User: How can a nanobody grip a protein surface that mixes charged side chains with greasy ones, when burying an unpaired charge is costly? The target is quinol monooxygenase YgiN from Kineococcus.

Target sequence: MSTPTAPGGPDGTNTYVLVVVLRARPGRAGQVLTRLHELAEVSLAEPGCLQYRVHRDVDDPATFALYEEWQDEAAWQRHDTGAQVVELLEALTPDLADPIAVRRLLPS

Starting nanobody: EVQLVESGGGLVQAGGSLRLSCVASGITFDPDLQAWYRQPPGNERDWVATIMIPKTARADSVKGRFTVSRDNAKNTLYLQMNSLEPEDTATYYCWDYRKQIWGQGTLVTVSS

Folding the sequences together gives this model.
Amino acid sequence: MSTPTAPGGPDGTNTYVLVVVLRARPGRAGQVLTRLHELAEVSLAEPGCLQYRVHRDVDDPATFALYEEWQDEAAWQRHDTGAQVVELLEALTPDLADPIAVRRLLPS
Amino acid sequence: EVQLVESGGGLVQAGGSLRLSCVASGITFDPDLQAWYRQPPGNERDWVATIMIPKTARADSVKGRFTVSRDNAKNTLYLQMNSLEPEDTATYYCWDYRKQIWGQGTLVTVSS
Repeated sequence: MSTPTAPGGPDGTNTYVLVVVLRARPGRAGQVLTRLHELAEVSLAEPGCLQYRVHRDVDDPATFALYEEWQDEAAWQRHDTGAQVVELLEALTPDLADPIAVRRLLPS
Repeated sequence: EVQLVESGGGLVQAGGSLRLSCVASGITFDPDLQAWYRQPPGNERDWVATIMIPKTARADSVKGRFTVSRDNAKNTLYLQMNSLEPEDTATYYCWDYRKQIWGQGTLVTVSS
């Protein structure tokens, strides 16, 4: 009985894809952007990171979006719980107006 | 089902203290990132404090007065609020990073 279902990746053959949205507090957009580029550089060097790109919202210069693609959920989980990411998230949080929003995506 | 339920809000005089609780069901908080936010009447939601054990961070406006903590055995996040001021009047929300969920909020009213 049952169709196997992989956590975070329903068919098990797809990469682990997500978009992360961040909005900086007034006057903090430069600091946030700098940390996001630092995070992107570290992330792209990690095993299992396929894409990690920083985007700025066209209408709101304080809003950013990260497009991330990881080999699998386990690679992303190692990244997300790793000491470097944890430290960057701690440093970043006081500069954010909103909680970090994460949307898990499937290929279409 | 994953839920966060805040409690402990109410009416308090300026200078007083309150302790807010956020109980999770369907998720364990450890080891994860949680935060408190507040929404003053007629204003946008604003960040209050964040915990990712063992580290915490707080907004400048509440530094020295508010402390976030977590009791993993009770699966409960706390916000200890001391030296309350009328400007702290707001609905307080807890939030969990990994599940991307909010609690329903608890109202704190600080009277002069």

Model: It has to match both shape and charge. Every effect described here rests on a structure prediction model's assessment of the interface, so structures and outcomes are computed, not measured. Numbering is sequential along each chain, without an antibody scheme, and substitutions are always in the binder.

User: What does Tyr97Glu do in CDR3?

Model: The starting design has no reliable placement on the target, so Tyr97 has no assignable contacts. Predicted binding is weaker with glutamate, and the start is kept. The mutant also lacks a dependable pose, leaving the cause unclear.

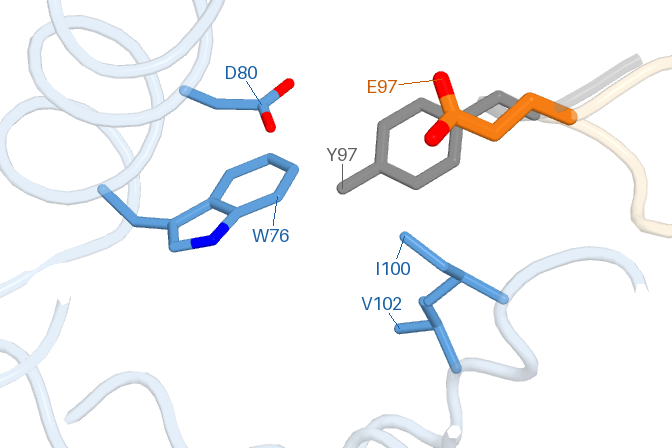
Tyr97Glu near target Trp76, Asp80, Ile100 and Val102, with the old side chain gray, the new one orange and target residues blue. Here and below, any dashes link polar atoms that lie close in one sampled model; the text counts only contacts that most of the models share.

User: And Leu33Phe, in CDR1?

Model: Leu33 likewise has no known partners. This mutant is a better predicted binder and becomes the best design so far. A defined pose emerges, with Phe33 brushing target Leu89 and Thr93. The larger ring may help settle the nanobody against that helix.

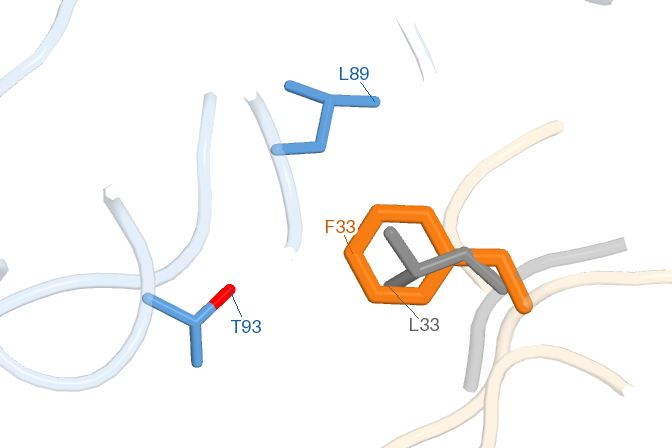
Leu33Phe with target Leu89 and Thr93.

User: What about Tyr97His on that background?

Model: Tyr97 now hydrogen-bonds to target Asp80 and packs against Asp80 and Ile100. Histidine is predicted to strengthen binding and is carried forward. It keeps only the Ile100 contact, and binder Arg98 loses a salt bridge to Asp80. A smaller ring may fit better, though the contacts alone don't explain the gain.

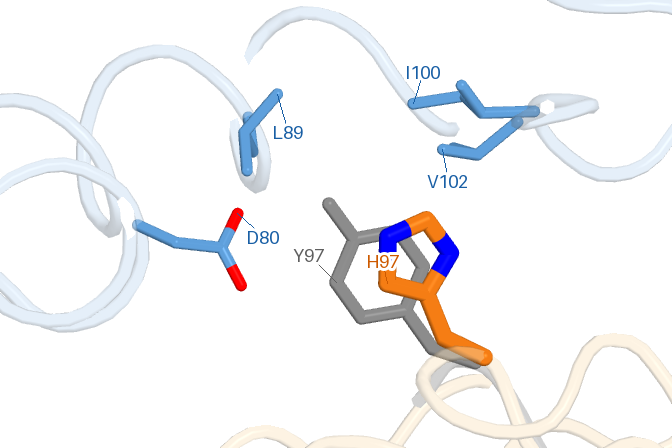
Tyr97His among target Asp80, Leu89, Ile100 and Val102.

User: How does Trp95Ile + His97Tyr + Gln100Ile fare?

Model: In CDR3, Trp95 rests on target Pro99 and His97 on target Ile100. Binder Gln100 hydrogen-bonds to the backbone of target Ile100 and Val102 and packs against Ala101 and Val102. Predicted binding is much weaker, so the mutant is dropped. No reliable pose remains. Isoleucine offers neither a flat ring nor side-chain hydrogen bonds, which may matter, but the three effects can't be separated.

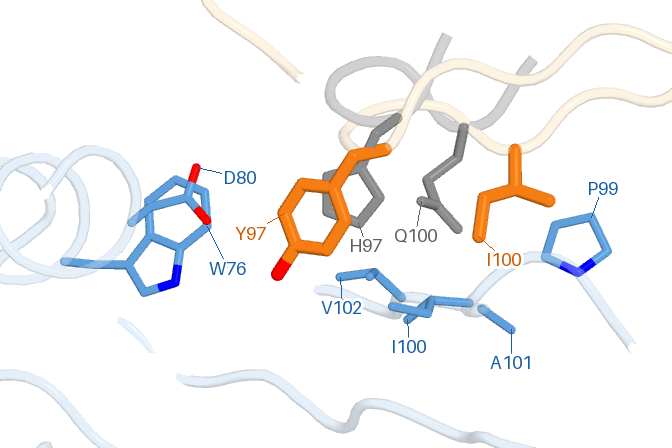
Gln100Ile and His97Tyr near target Trp76, Asp80 and Pro99 through Val102.

User: What happens with Phe33Ile + Thr56Asn + Trp95Phe?

Model: Phe33 grazes target Leu89, Thr56 in CDR2 has no steady partner, and Trp95 lies against target Pro99. The combination is predicted to impair binding severely and is discarded. The model can no longer place the nanobody with confidence. Shrinking two aromatic side chains could remove needed packing, though no single substitution can be blamed.

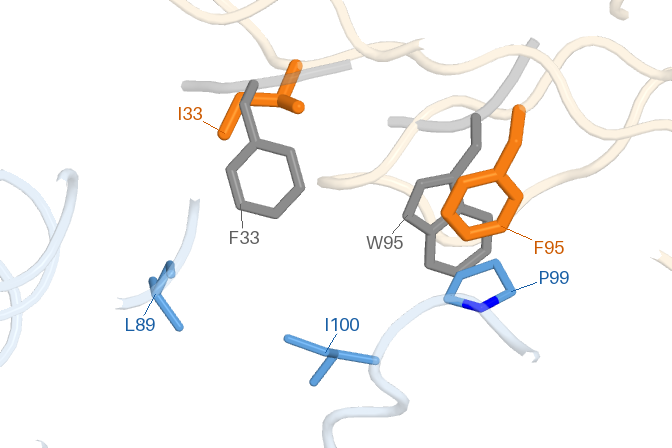
Trp95Phe and Phe33Ile with target Leu89, Pro99 and Ile100.

User: And Met52Thr + Ala57Ser, both in CDR2?

Model: Met52 packs against target Val86, Leu89 and Glu90, while Ala57 makes no consistent contact. The pair is predicted to be beneficial, giving a new best design so far. Thr52 packs against Glu90 and hydrogen-bonds to it, and Ser57 just reaches it. Small hydroxyl side chains plausibly suit this carboxylate, although the credit can't be divided.

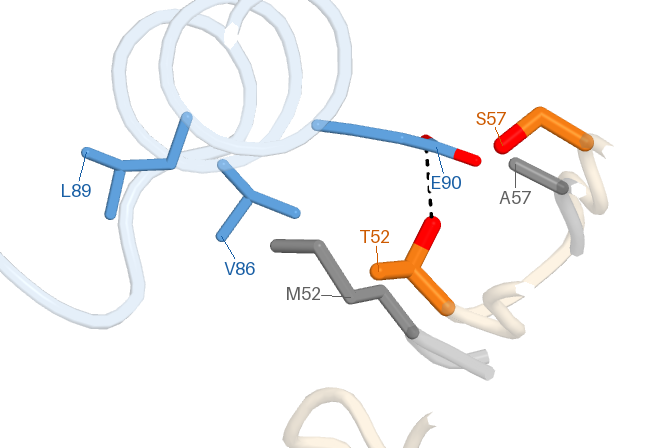
Met52Thr and Ala57Ser beside target Val86, Leu89 and Glu90.

User: What about Thr50Tyr + Ser57Arg?

Model: Thr50 lightly touches target Glu90 and Thr93, and Ser57 skims Glu90. This mutant is a far poorer predicted binder and is set aside. It has no trustworthy pose. Two much larger side chains may crowd the helix despite arginine's complementary charge.

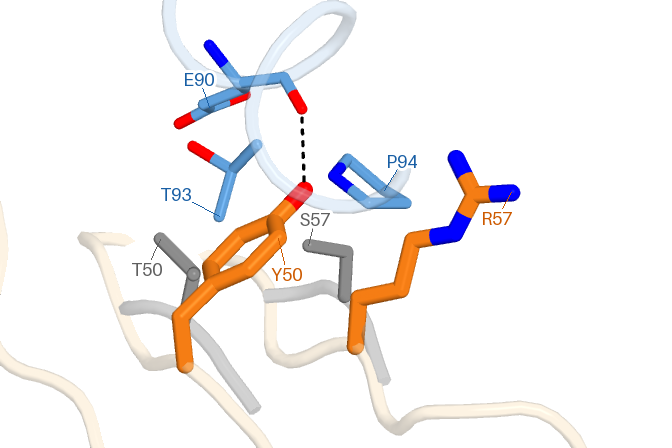
Thr50Tyr and Ser57Arg near target Glu90, Thr93 and Pro94.

User: What does Arg98Gln do?

Model: In the best design so far, Arg98 of CDR3 again forms a salt bridge with target Asp80. Glutamine is predicted to weaken binding, so arginine stays. Gln98 finds no steady partner, probably because it is shorter and uncharged.

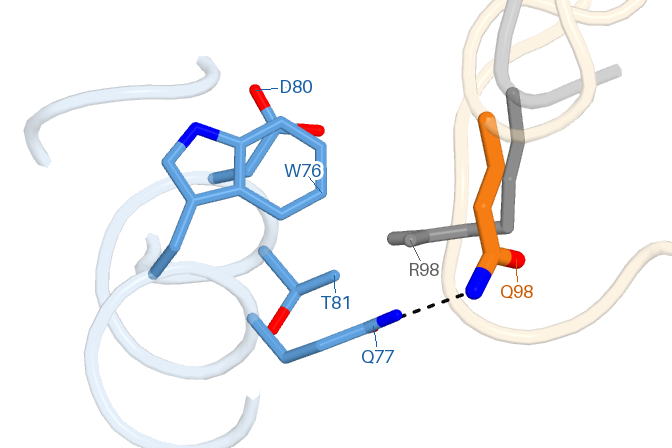
Arg98Gln with target Trp76, Gln77, Asp80 and Thr81.

User: How about Phe33Tyr + Trp95Thr?

Model: Phe33 has no steady contact in the current model, while Trp95 still covers target Pro99. The pair is predicted to be strongly deleterious and is not kept. The pose becomes uncertain, as in each mutant that replaces Trp95. That suggests its broad ring matters against proline, though it is never changed alone.

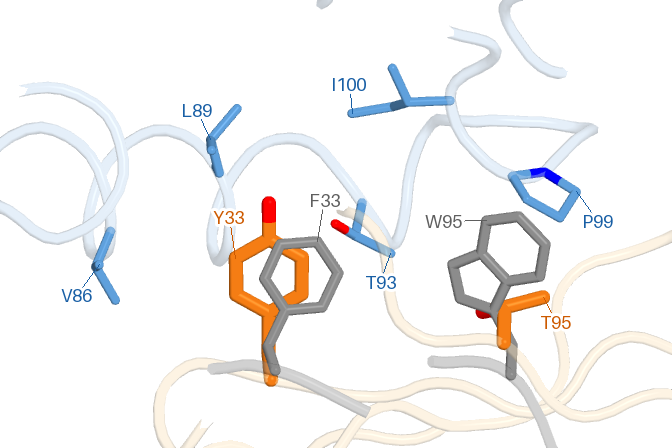
Phe33Tyr and Trp95Thr near target Val86, Leu89, Thr93, Pro99 and Ile100.

User: And Arg98Asp?

Model: This replaces the arginine paired with target Asp80. Predicted binding is weaker, and Arg98 is retained. Asp98 makes no lasting contact. Since neutral and acidic replacements both fall short, the missing salt bridge is the simplest explanation.

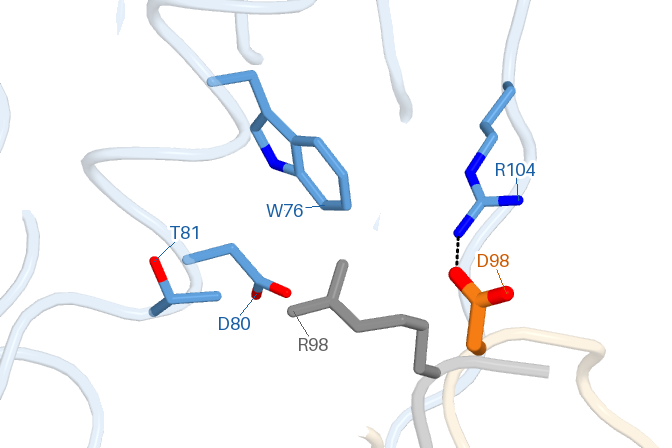
Arg98Asp with target Trp76, Asp80, Thr81 and Arg104.

User: What about Pro54Lys in CDR2?

Model: Pro54 has no regular contact with the target. Lysine is predicted to improve binding and joins the best design so far. Lys54 only grazes target Ala83. Binder Ser57 takes over from Thr52 in hydrogen-bonding to target Glu90, and binder Tyr37 loses its packing on target Asp98. Removing proline may let the loop adjust, or positive charge may suit the acidic helix.

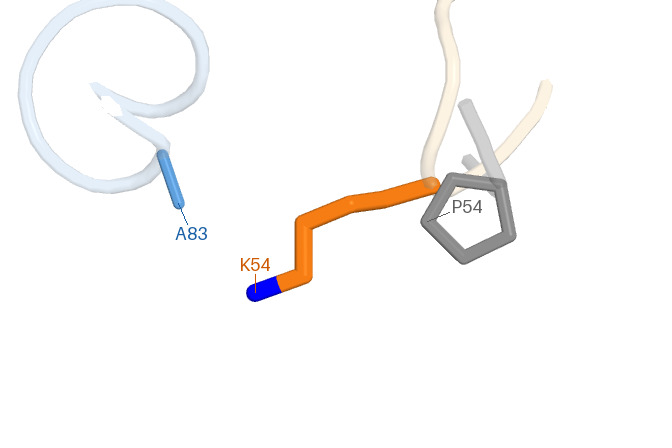
Pro54Lys beside target Ala83.

User: How does Phe33Tyr + Thr56Asn + Ser57Arg do?

Model: Phe33 now packs against target Leu89 and Glu90, Thr56 brushes Glu90, and Ser57 hydrogen-bonds to it. The mutant is a much poorer predicted binder and is dropped. Yet Tyr33 hydrogen-bonds to target Thr93, Asn56 still brushes Glu90, and Arg57 packs against Glu90 and forms a salt bridge with it. Those bonds may not repay the lost phenylalanine packing or added bulk, but the cause is unresolved.

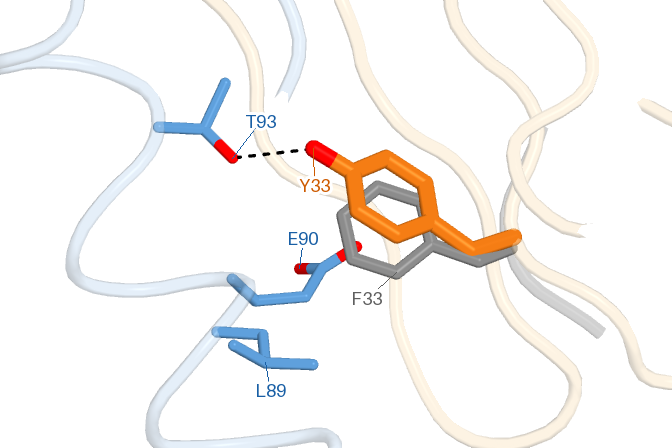
Phe33Tyr with target Leu89, Glu90 and Thr93.

User: And Thr52Ile + Ser57Lys?

Model: Thr52 sits against target Val86, and Ser57 hydrogen-bonds to target Glu90. The pair is predicted to impair binding, so both hydroxyl residues stay. Ile52 packs against target Val86, Leu89 and Glu90, and Lys57 against Glu90 and Pro94, while binder Phe33 loses its packing on Leu89. The added bulk may displace that ring, and neither new residue hydrogen-bonds to Glu90.

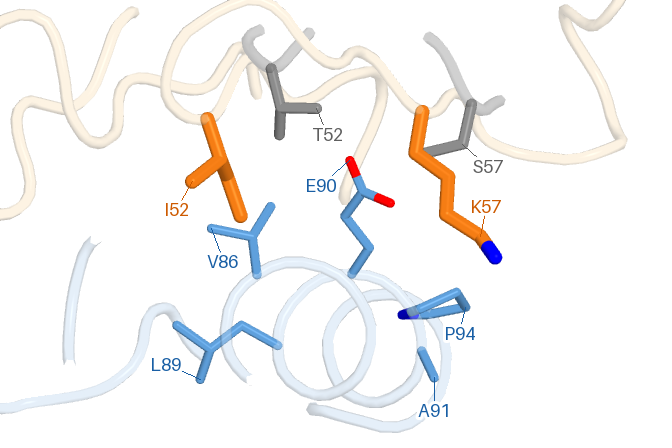
Thr52Ile and Ser57Lys along target Val86, Leu89, Glu90, Ala91 and Pro94.

User: What does His97Met do?

Model: His97 packs against target Ile100. Predicted binding is far weaker with methionine, and histidine remains. Met97 makes only glancing contact with target Asp80 and Leu89, and the hydrogen bond to target Glu90 shifts from binder Ser57 to Thr52. Given the tyrosine and glutamate results too, this spot seems to prefer a compact polar ring.

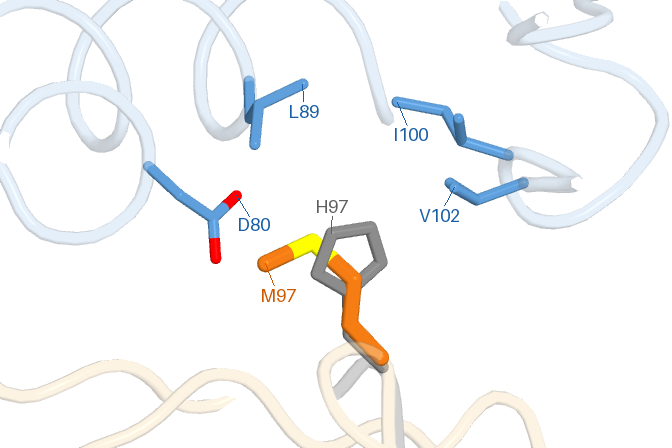
His97Met among target Asp80, Leu89, Ile100 and Val102.

User: What about Asp32Ile + Lys54His + Lys55Arg?

Model: Asp32 in CDR1 has no steady partner, Lys54 grazes target Ala83, and Lys55 packs and forms a salt bridge with target Glu90. Predicted binding is stronger, and all three are carried forward. Ile32 lightly touches target Thr81 and Val86. His54 hydrogen-bonds to the backbone of target Ala83 and packs against Ala83, Val86 and Glu87, while Arg55 preserves the Glu90 contacts. Binder Arg98 gains a hydrogen bond to target Gln77, and Thr52 replaces Ser57 in bonding to Glu90. Closer helix coverage and one less negative charge may both help, but neither is isolated.

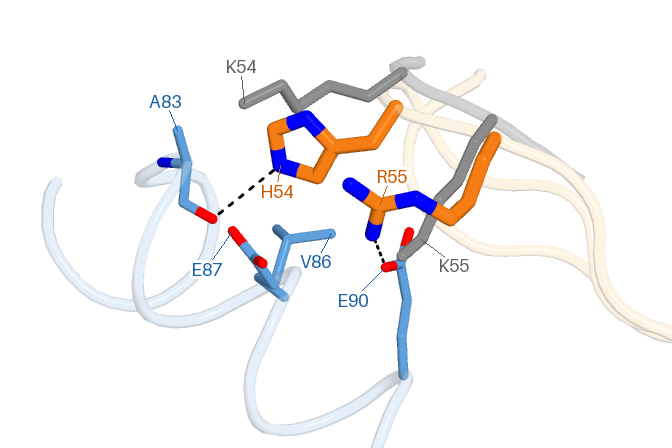
Lys54His and Lys55Arg against target Ala83, Val86, Glu87 and Glu90.

User: And Ile53Val?

Model: Ile53 in CDR2 skims target Thr81 and Val86. Valine is predicted to be neutral and is not adopted. Val53 has no steady contact, binder His54 loses its Ala83 hydrogen bond and Val86 packing, and the Glu90 hydrogen bond passes from Thr52 to Ser57. These particular contacts appear to have some slack.

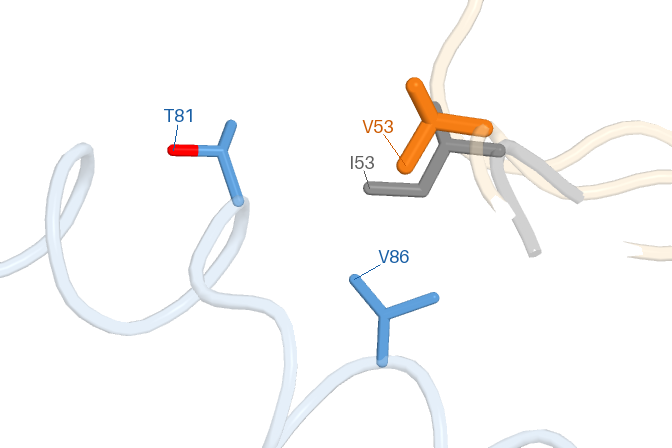
Ile53Val near target Thr81 and Val86.

User: How does Thr50Leu fare?

Model: Thr50 just reaches target Thr93. Predicted binding is about the same, so threonine stays. Leu50 packs against target Glu90 and Thr93, while binder His54 loses its packing on target Glu87. The gain and loss may cancel.

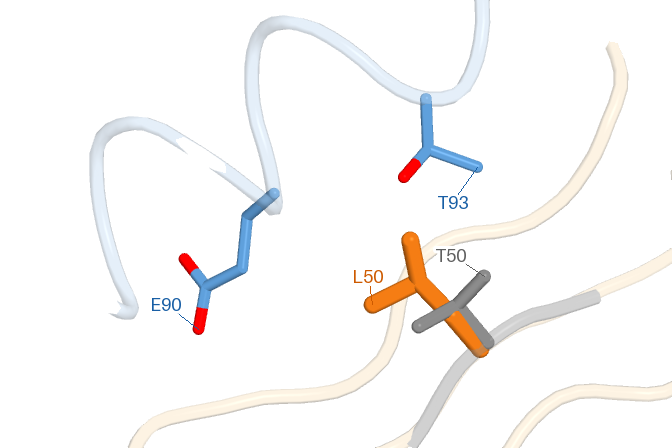
Thr50Leu with target Glu90 and Thr93.

User: Which design comes out best overall?

Model: The one carrying Asp32Ile + Leu33Phe + Met52Thr + Pro54His + Lys55Arg + Ala57Ser + Tyr97His. It is a far better predicted binder than the start, with a confidently modelled interface.

Final sequence: EVQLVESGGGLVQAGGSLRLSCVASGITFDPIFQAWYRQPPGNERDWVATITIHRTSRADSVKGRFTVSRDNAKNTLYLQMNSLEPEDTATYYCWDHRKQIWGQGTLVTVSS

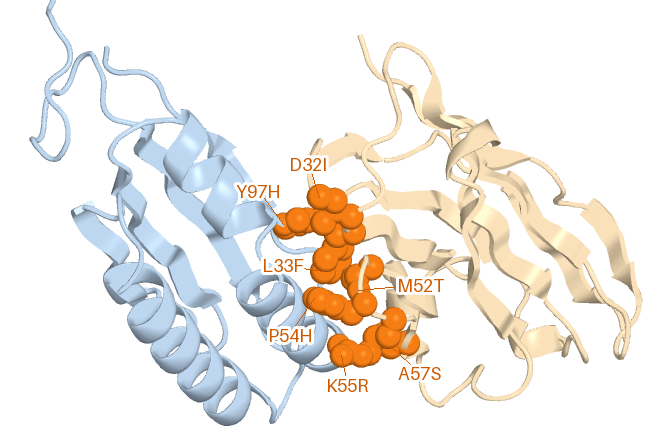
The whole final complex, with the target pale blue, the binder pale orange and side chains that differ from the start as orange spheres.

User: So what does this target want from a binder?

Model: The predictions favor rings against its hydrophobic residues and polar partners for its acids. Binder Phe33 and His97 meet target Leu89, with His97 also on Ile100. Binder Trp95, Tyr37 and Trp102 gather around target Pro99, and Trp47 covers target Thr93 and Pro94.

Target Asp80 favors a long cation, supplied by Arg98. Target Glu90 pairs with Arg55 and a small hydroxyl residue, Thr52 or Ser57, while His54 lies farther along the helix. Binder Gln100 bonds to the backbone of target Ile100 and Val102, and framework Glu44 and Asp46 pair with target Arg23 and Arg25, respectively, though those two salt bridges are untested.

The predictions argue against glutamate, tyrosine or methionine at binder position 97 and against removing the positive charge at 98. Less certainly, because the evidence comes from combined substitutions, they disfavor replacing Phe33, Trp95 or Gln100 and putting a long cation at 57. An extra contact, even a salt bridge, does not by itself make a better predicted binder.